A surface that mixes carboxylates with aromatic rings asks two things of a binder: polar partners for acids that would otherwise sit in water, and a close fit against the nonpolar groups beside them. The site considered here, on a START-like domain-containing protein from Bacteroidota, spreads that mixture across strands, loops and a helix.

Target sequence: MGRTKLQLEFLFKASPNILYTFLTTPACIVRWFCDKAEVDEHQITYSWSGNEEVALILADHEEEVLRLKWADSDYDSEYLEFKISESPVTGETILELTDFCDENELNDTRQYWNQQIKNLQKECGG

Starting nanobody (VHH): QLQLVETGGGLVKPGGSLRLSCVVSGFHIGNYIMAWVRQAPGKELEWVSSIRGYSGKTYYEDSVKGRFTISTDNAKNTLYLQMSSLKPEDTAVYYCARARVVHGELRVTHWGQGTQVTVSS

Here is the predicted structure of the unmutated complex.
């Protein structure tokens, strides 16, 4: 089964600053994504029911890009990316999300992110 | 090639002890979540214990807490399960496993061959 890239786009009423804060600040991350979070210069550690997952920070450009790599990934070229911009038409904040998964998990992965981003929208004010 | 090879299983009386070993090649166990998973006859797979290699943090299924201890020797790239106070309900094939969190849930990505543990009078 091959690996495939998943790219999703979401609109937010929240500013790029607020959205970025909800991606990078532990107290904010736990409101939508996981049970516990720890952040330092090099990595973010997420926990769900005591199970930890470490994401190495590949790029962190404030209010623009957070690109992560799962520390235990077997695929060196894969990443999880949150890219923030503003719509040139509406002025709304745009979140572009990139992830990778097995081809047979594409629908499940899309549904997972749709739900997580829905939670994020709710927590950060839309 | 990735290999996870379990040893140390066998027949033991109730109340006895066994130490399972899993020698790993093809990756460094210190970078991953390692686990023991068991399957009793006619039953589904059951998580027994896990350890995150880089933090050393451990987790145990309730029925084995206080009786089983998971550990690693990173220099030997080996995972251990020390089992004590063994009960007949511990009878199962025990698998060494590499795991990761996927969508907030722990899932096995690589399995060993398994080693039989039988607890019987």
């Amino acid at each position: 089964m091959g690996r495939t890239k998943l790219q999703l786009e979401f609109l937010f009423k929240a500013s790029p600053n607020i959205l970025y804060t909800f991606l990078t600040t532990p107290a904010c991350i736990v409101r939508w994504f996981c049970d516990k979070a720890e952040v330092d210069e090099h990595q973010i550690t997420y926990s769900w029911s005591g199970n930890e997952e470490v994401a190495l920070i590949l790029a962190d450009h404030e209010e623009e890009v957070l690109r992560l790599k799962w520390a235990d990934s077997d695929y060196d070229s894969e990443y999880l990316e949150f890219k923030i911009s503003e719509s040139p038409v509406t002025g709304e904040t745009i979140l572009e999300l990139t992830d990778f998964c097995d081809e047979n998990e594409l629908n499940d992965t899309r549904q997972y992110w749709n739900q997580q981003i829905k939670n994020l929208q709710k927590e950060c004010g839309g | 090639q990735l290999q996870l090879v379990e040893t140390g299983g066998g027949l033991v009386k109730p109340g006895g002890s066994l130490r399972l070993s899993c020698v790993v090649s093809g990756f460094h166990i210190g970078n991953y979540i390692m686990a023991w998973v068991r399957q009793a006859p006619g039953k589904e797979l059951e998580w027994v214990s896990s350890i995150r290699g880089y933090s050393g943090k451990t987790y145990y299924e309730d029925s084995v807490k206080g009786r089983f201890t998971i550990s690693t020797d990173n220099a030997k790239n080996t995972l251990y399960l020390q089992m004590s106070s063994l009960k007949p309900e511990d009878t199962a094939v025990y698998y060494c496993a590499r795991a990761r969190v996927v969508h907030g849930e722990l899932r096995v990505t690589h399995w060993g061959q398994g080693t039989q543990v039988t607890v019987s009078s």

Numbering runs sequentially along each chain, not by an antibody scheme. Every structure and outcome here reflects how a prediction model sees the interface, and none comes from an experiment.

The starting nanobody is the first incumbent, the design against which mutations are made and judged. Design 1 introduces V101M/H103Y/G104R in CDR3. Val101 rests against the target's Trp48, Asn51 and Glu53, His103 lies on target helix residues Thr109 and Tyr112, and Gly104 grazes target Trp48 and Tyr112. Predicted binding is greatly reduced, and no reliable pose emerges. Enlarging all three residues may crowd the loop, though their effects cannot be separated.

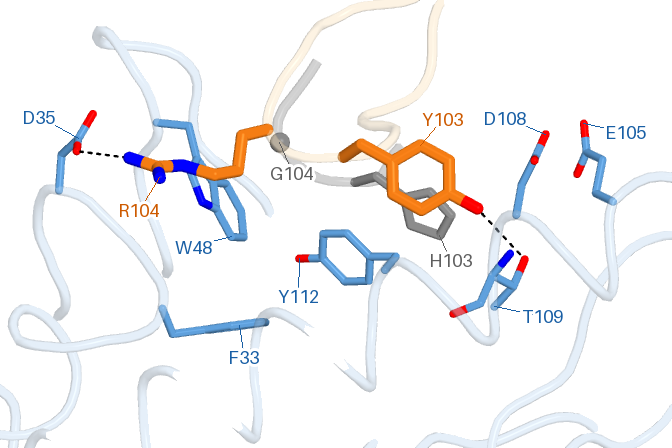
H103Y/G104R is shown with old side chains in gray, new ones in orange, and target residues, including Trp48, Thr109 and Tyr112, in blue. In every panel, a dashed line is a polar contact in that particular model; only those that persist from model to model count as bonds in the text.

Design 2, Y54S/R98K, changes a CDR2 tyrosine lying against target Val54 and a CDR3 arginine salt-bridged to target Asp74. The modelled interaction gets weaker, and the binder's placement becomes uncertain. Serine offers little packing surface, and lysine keeps the charge without arginine's hydrogen-bonding geometry, so either could be responsible.

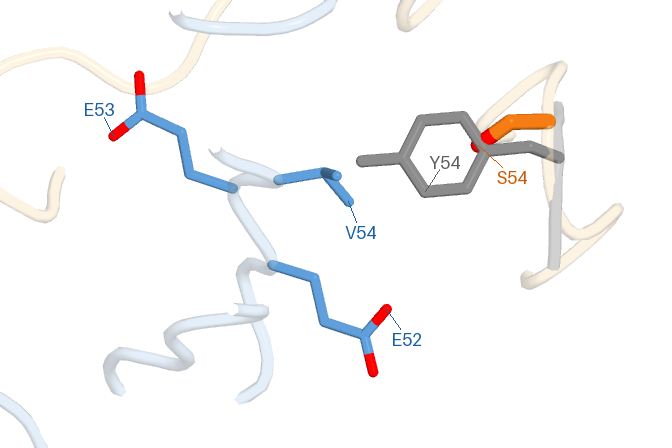
Y54S appears beside target Glu52, Glu53 and Val54.

In design 3, R52S/Y54F/G104P, the outgoing Arg52 brushes the target strand from Asn51 to Val54, Tyr54 meets target Val54, and Gly104 sits near target Trp48 and Tyr112. This variant is predicted to bind much more weakly and has no dependable pose. Proline restricts the backbone where glycine leaves it free, which makes G104P a plausible but unisolated cause.

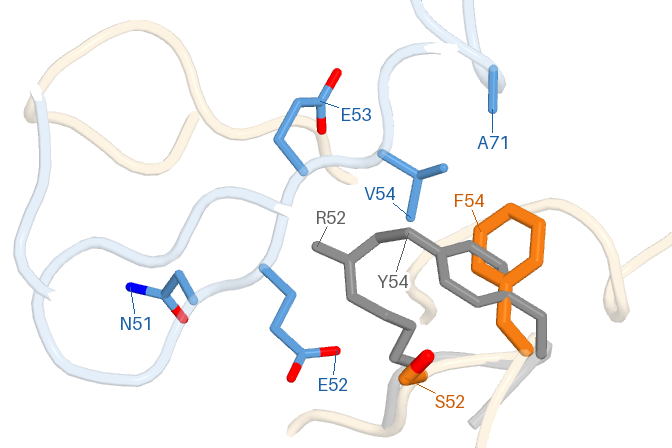
R52S/Y54F is overlaid on the incumbent's pose, near target Glu52, Val54 and Ala71.

Design 4 carries Y59T alone. In CDR2, Tyr59 covers target Gly50 and hydrogen-bonds to its backbone. Predicted binding is essentially unchanged, and the incumbent stays. The shorter threonine only skims target Gly50 and Asn51, suggesting that the tyrosine's contacts add little in this background.

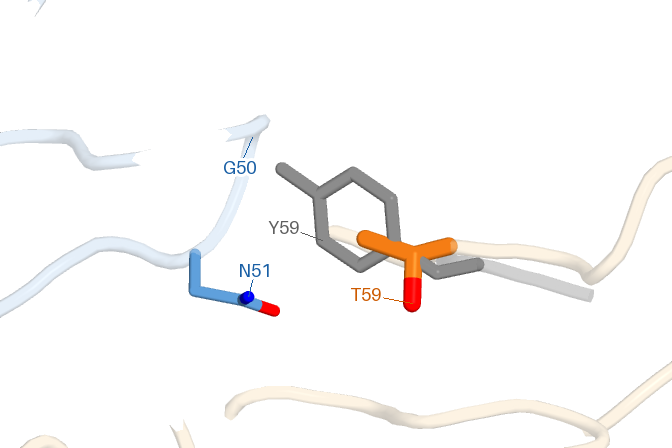
Y59T is drawn with target Gly50 and Asn51.

Design 5, I33V/R98H, alters CDR1's Ile33, in marginal contact with target Glu52, and Arg98, the partner of target Asp74. The modelled interaction gets much weaker, leaving no trustworthy contacts to inspect. Histidine is shorter than arginine and mostly neutral, so a lost salt bridge is a likely contributor.

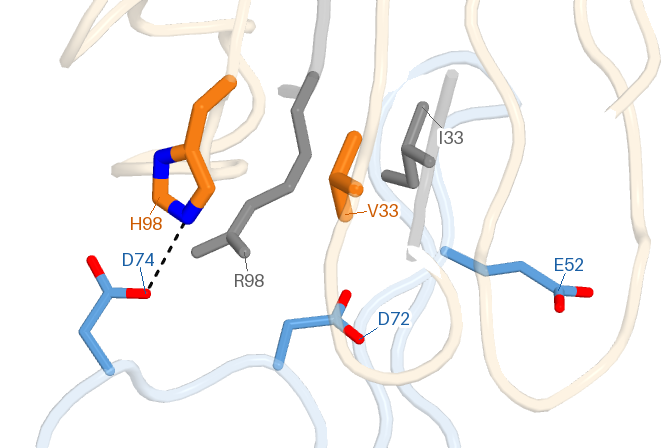
I33V/R98H is shown with target Glu52, Asp72 and Asp74.

Design 6 combines Y32K/Y54M/R98Y. Tyr32 in CDR1 leans on target Asp72, while Tyr54 and Arg98 engage target Val54 and Asp74. The combination is predicted to weaken binding sharply, and the pose is unresolved. A new positive charge at position 32 apparently cannot make up for replacing the arginine and both original rings.

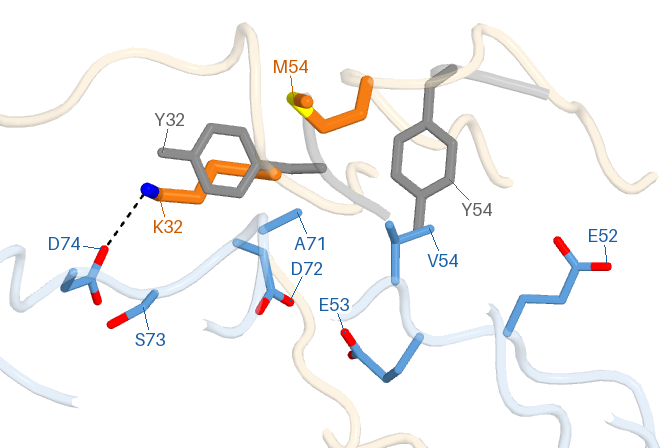
Y32K/Y54M appears with target Val54, Asp72 and Asp74.

Design 7, Y32R/Y54T/V101S, replaces the same tyrosines over target Asp72 and Val54, plus the valine against target Trp48, Asn51 and Glu53. Predicted binding falls steeply, with no convincing placement. A small polar serine probably suits the tryptophan surface poorly, although the lost tyrosines may matter too.

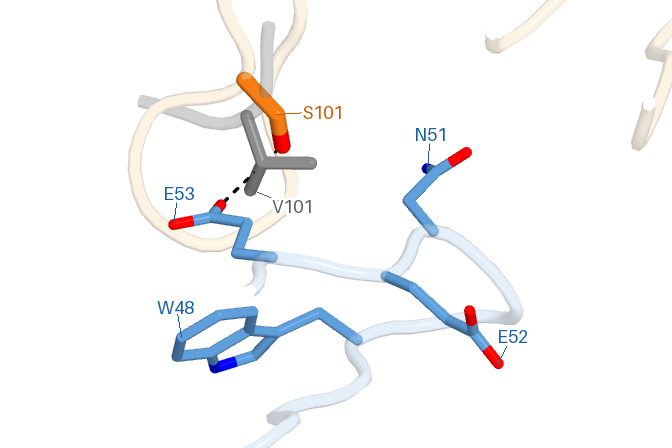
V101S is drawn against target Trp48, Asn51 and Glu53.

Design 8, Y32H/Y54F, changes only the tyrosines that contact target Asp72 and Val54. Predicted binding is improved, and this becomes the incumbent. His32 stays against target Asp72, Phe54 extends its packing from target Val54 to Ala71 and Asp72, and the binder's Val101 backbone gains a hydrogen bond to target Glu53. Keeping rings while shedding hydroxyls may let the loops seat more closely, but the credit belongs to the pair.

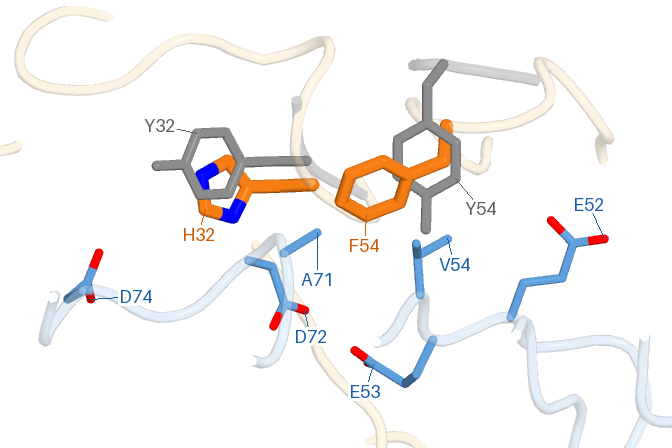
Y32H/Y54F is shown with target Val54, Ala71 and Asp72.

Design 9 adds H28S/S50P/V102I, one mutation in each CDR. His28 and Val102 have no consistent contact with the target, and Ser50 just reaches target Asn51. The modelled interaction gets stronger, so all three carry forward. The new residues touch no more than the old ones. Elsewhere, binder Tyr59 now packs against and hydrogen-bonds to target Asn51, while Phe54 loses its packing on target Val54 and Ala71, and binder Ser55 loses a hydrogen bond to target Glu52. These exchanges do not clearly explain the gain; altered loop shape is one possibility.

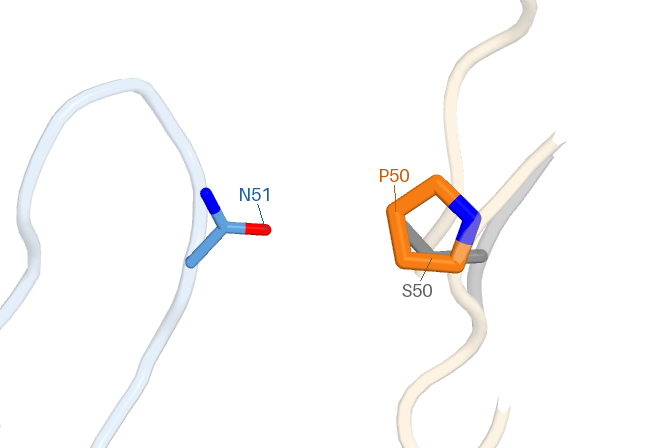
S50P appears next to target Asn51.

Design 10, Y59F/R100G, changes the tyrosine hydrogen-bonded to target Asn51 and the CDR3 arginine salt-bridged to target Asp72. It is predicted to bind far more weakly, and its orientation is uncertain. Glycine removes the charge and loosens the backbone, making R100G the likelier cause. The tolerance of Y59T supports that reading, although it predates the bond to target Asn51.

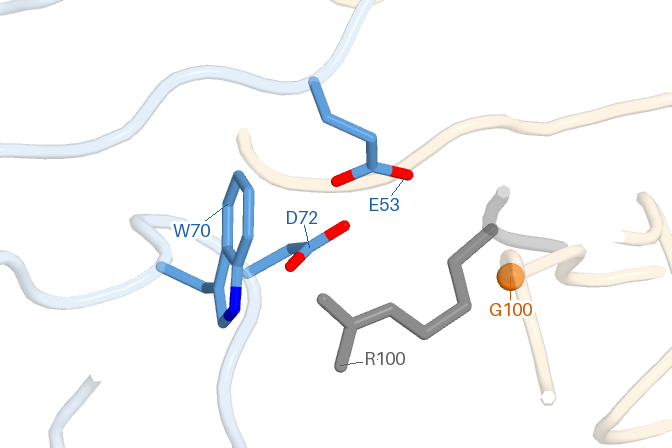
R100G is overlaid on the incumbent's pose, with target Glu53, Trp70 and Asp72.

Design 11 makes the single mutation R52S in CDR2, where Arg52 has only glancing contact with target Glu52, Glu53, Val54 and Asp72. The variant is predicted to bind much more tightly and becomes the incumbent. Ser52 hydrogen-bonds to target Glu52, binder Ser55 regains its bond to that acid, and Phe54 again packs against target Val54. The arginine probably took up room without forming a steady salt bridge, whereas a short hydroxyl lets CDR2 approach. Design 3 also contained R52S and Y54F, so its result now points more strongly to G104P, though the backgrounds differ.

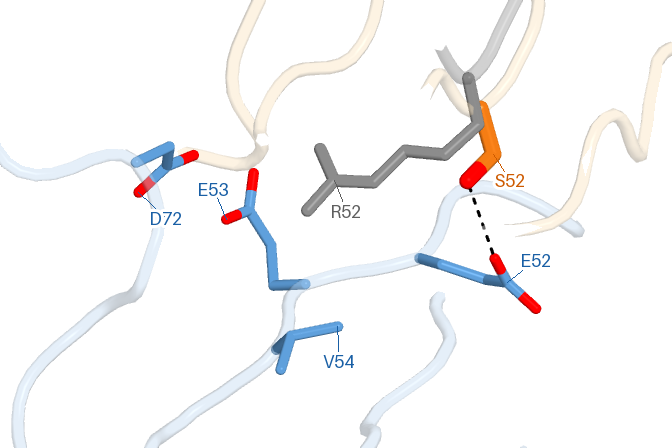
R52S is drawn with target Glu52, Glu53, Val54 and Asp72.

Design 12 is H32Y/V101M/G104R. His32 rests on target Asp72 and hydrogen-bonds to its backbone, Val101 fits against target Trp48, Asn51 and Glu53, and Gly104 lightly contacts target Trp48 and Tyr112. Predicted binding is greatly reduced. Tyr32 keeps the packing but loses the hydrogen bond, and Met101 retains valine's contacts. Arg104 lies on target Trp48 and hydrogen-bonds to target Gln116 and the backbones of target Trp32 and Phe33, while binder His103 loses its packing on target Asp108. The contacts alone do not account for so large a drop. Bulkier residues may strain CDR3, a reading consistent with design 1.

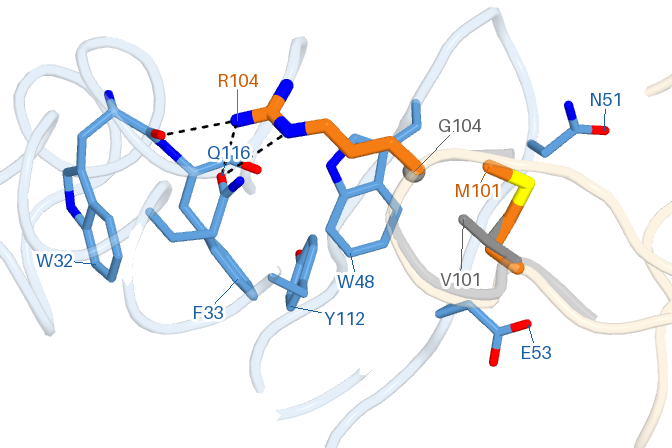
V101M/G104R is shown among target Trp32, Phe33, Trp48, Glu53 and Gln116.

In design 13, I33M/R98N, the original Ile33 skirts target Asn51, Glu52 and Glu53, and Arg98 pairs with target Asp74. The modelled interaction gets weaker. Met33 now packs against target Asn51 and Glu52, and binder Ser52 and Phe54 also close on that glutamate. However, Asn98 makes no lasting contact, and binder Arg100 comes off target Trp70. The extra packing seems not to repay the missing salt bridge.

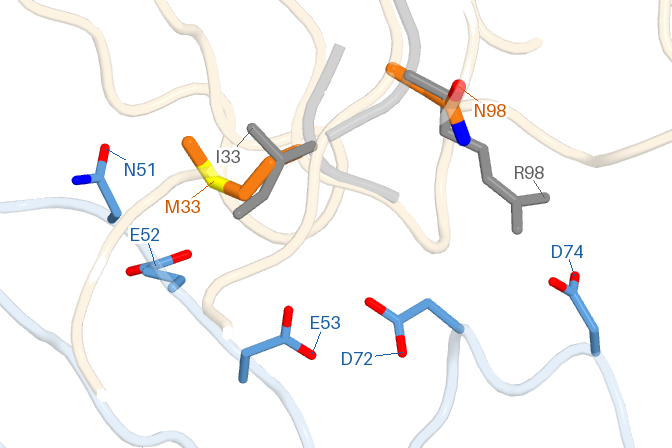
I33M/R98N appears with target Asn51, Glu52 and Asp74.

Design 14, A99L/H103L, places leucines in CDR3. Ala99 has no regular target partner, while His103 lies along target Asp108, Thr109 and Tyr112. The pair is predicted to weaken binding severely, and no pose is well supported. Leucine may match this partly polar helix face poorly, or the added bulk at position 99 may distort the loop.

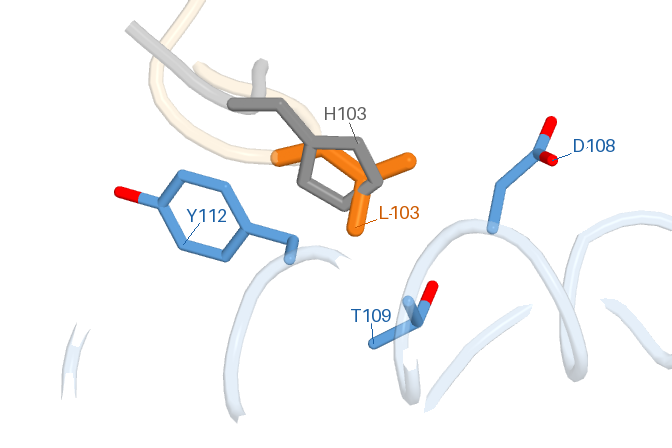
H103L is overlaid on the incumbent's pose, beside target Asp108, Thr109 and Tyr112.

Design 15 introduces F54L/S55H/V101N. Phe54 contacts target Val54, Ser55 hydrogen-bonds to target Glu52, and Val101 sits against target Trp48, Asn51 and Glu53, bonding to the latter through its own backbone. Predicted binding is much reduced, and the complex cannot be placed reliably. Histidine may be too large for the serine's spot, and asparagine too polar for the valine's, but neither is isolated from the loss of the ring.

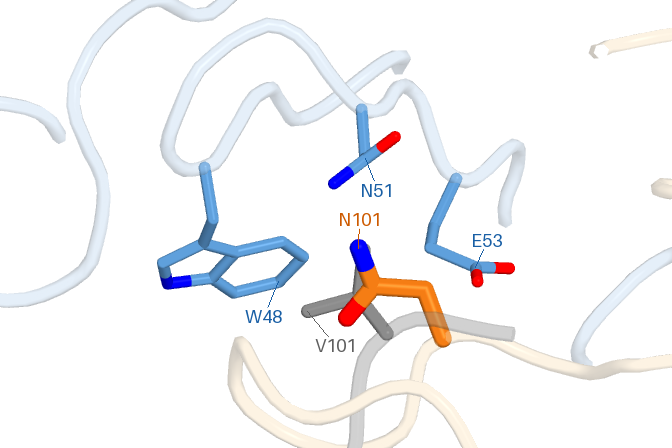
V101N is drawn with target Trp48, Asn51 and Glu53.

Design 11 ranks highest overall. It carries H28S/Y32H/S50P/R52S/Y54F/V102I, has a confidently modelled interface, and is predicted to bind much more tightly than the start.

Final sequence: QLQLVETGGGLVKPGGSLRLSCVVSGFSIGNHIMAWVRQAPGKELEWVSPISGFSGKTYYEDSVKGRFTISTDNAKNTLYLQMSSLKPEDTAVYYCARARVIHGELRVTHWGQGTQVTVSS

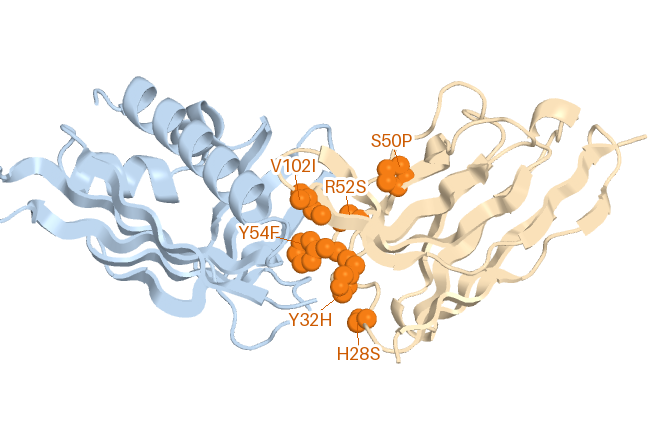
The final complex shows the target in pale blue, the binder in pale orange, and side chains that differ from the start as orange spheres.

The predictions favor matching each target acid with a partner of suitable reach. The target's loop residues Asp74 and Asp72 take salt bridges from binder Arg98 and Arg100, with binder His32 also against Asp72. Target Glu52, on a strand, takes short hydroxyls from binder Ser52 and Ser55 and a salt bridge from binder Lys57. Serine over arginine at position 52 is the clearest individual preference.

For packing, they favor binder Phe54 on target Val54, compact Val101 against target Trp48, and His103 along the target helix. Binder Tyr59 and Leu106 meet target Asn51, though position 59 accepts threonine in the starting background. The changes to avoid, all inferred from combined mutations, are replacing Arg98, Arg100 or His103, removing the ring at position 54, making position 101 larger or polar, and giving up Gly104 for a bulky or rigid residue, even one that adds contacts.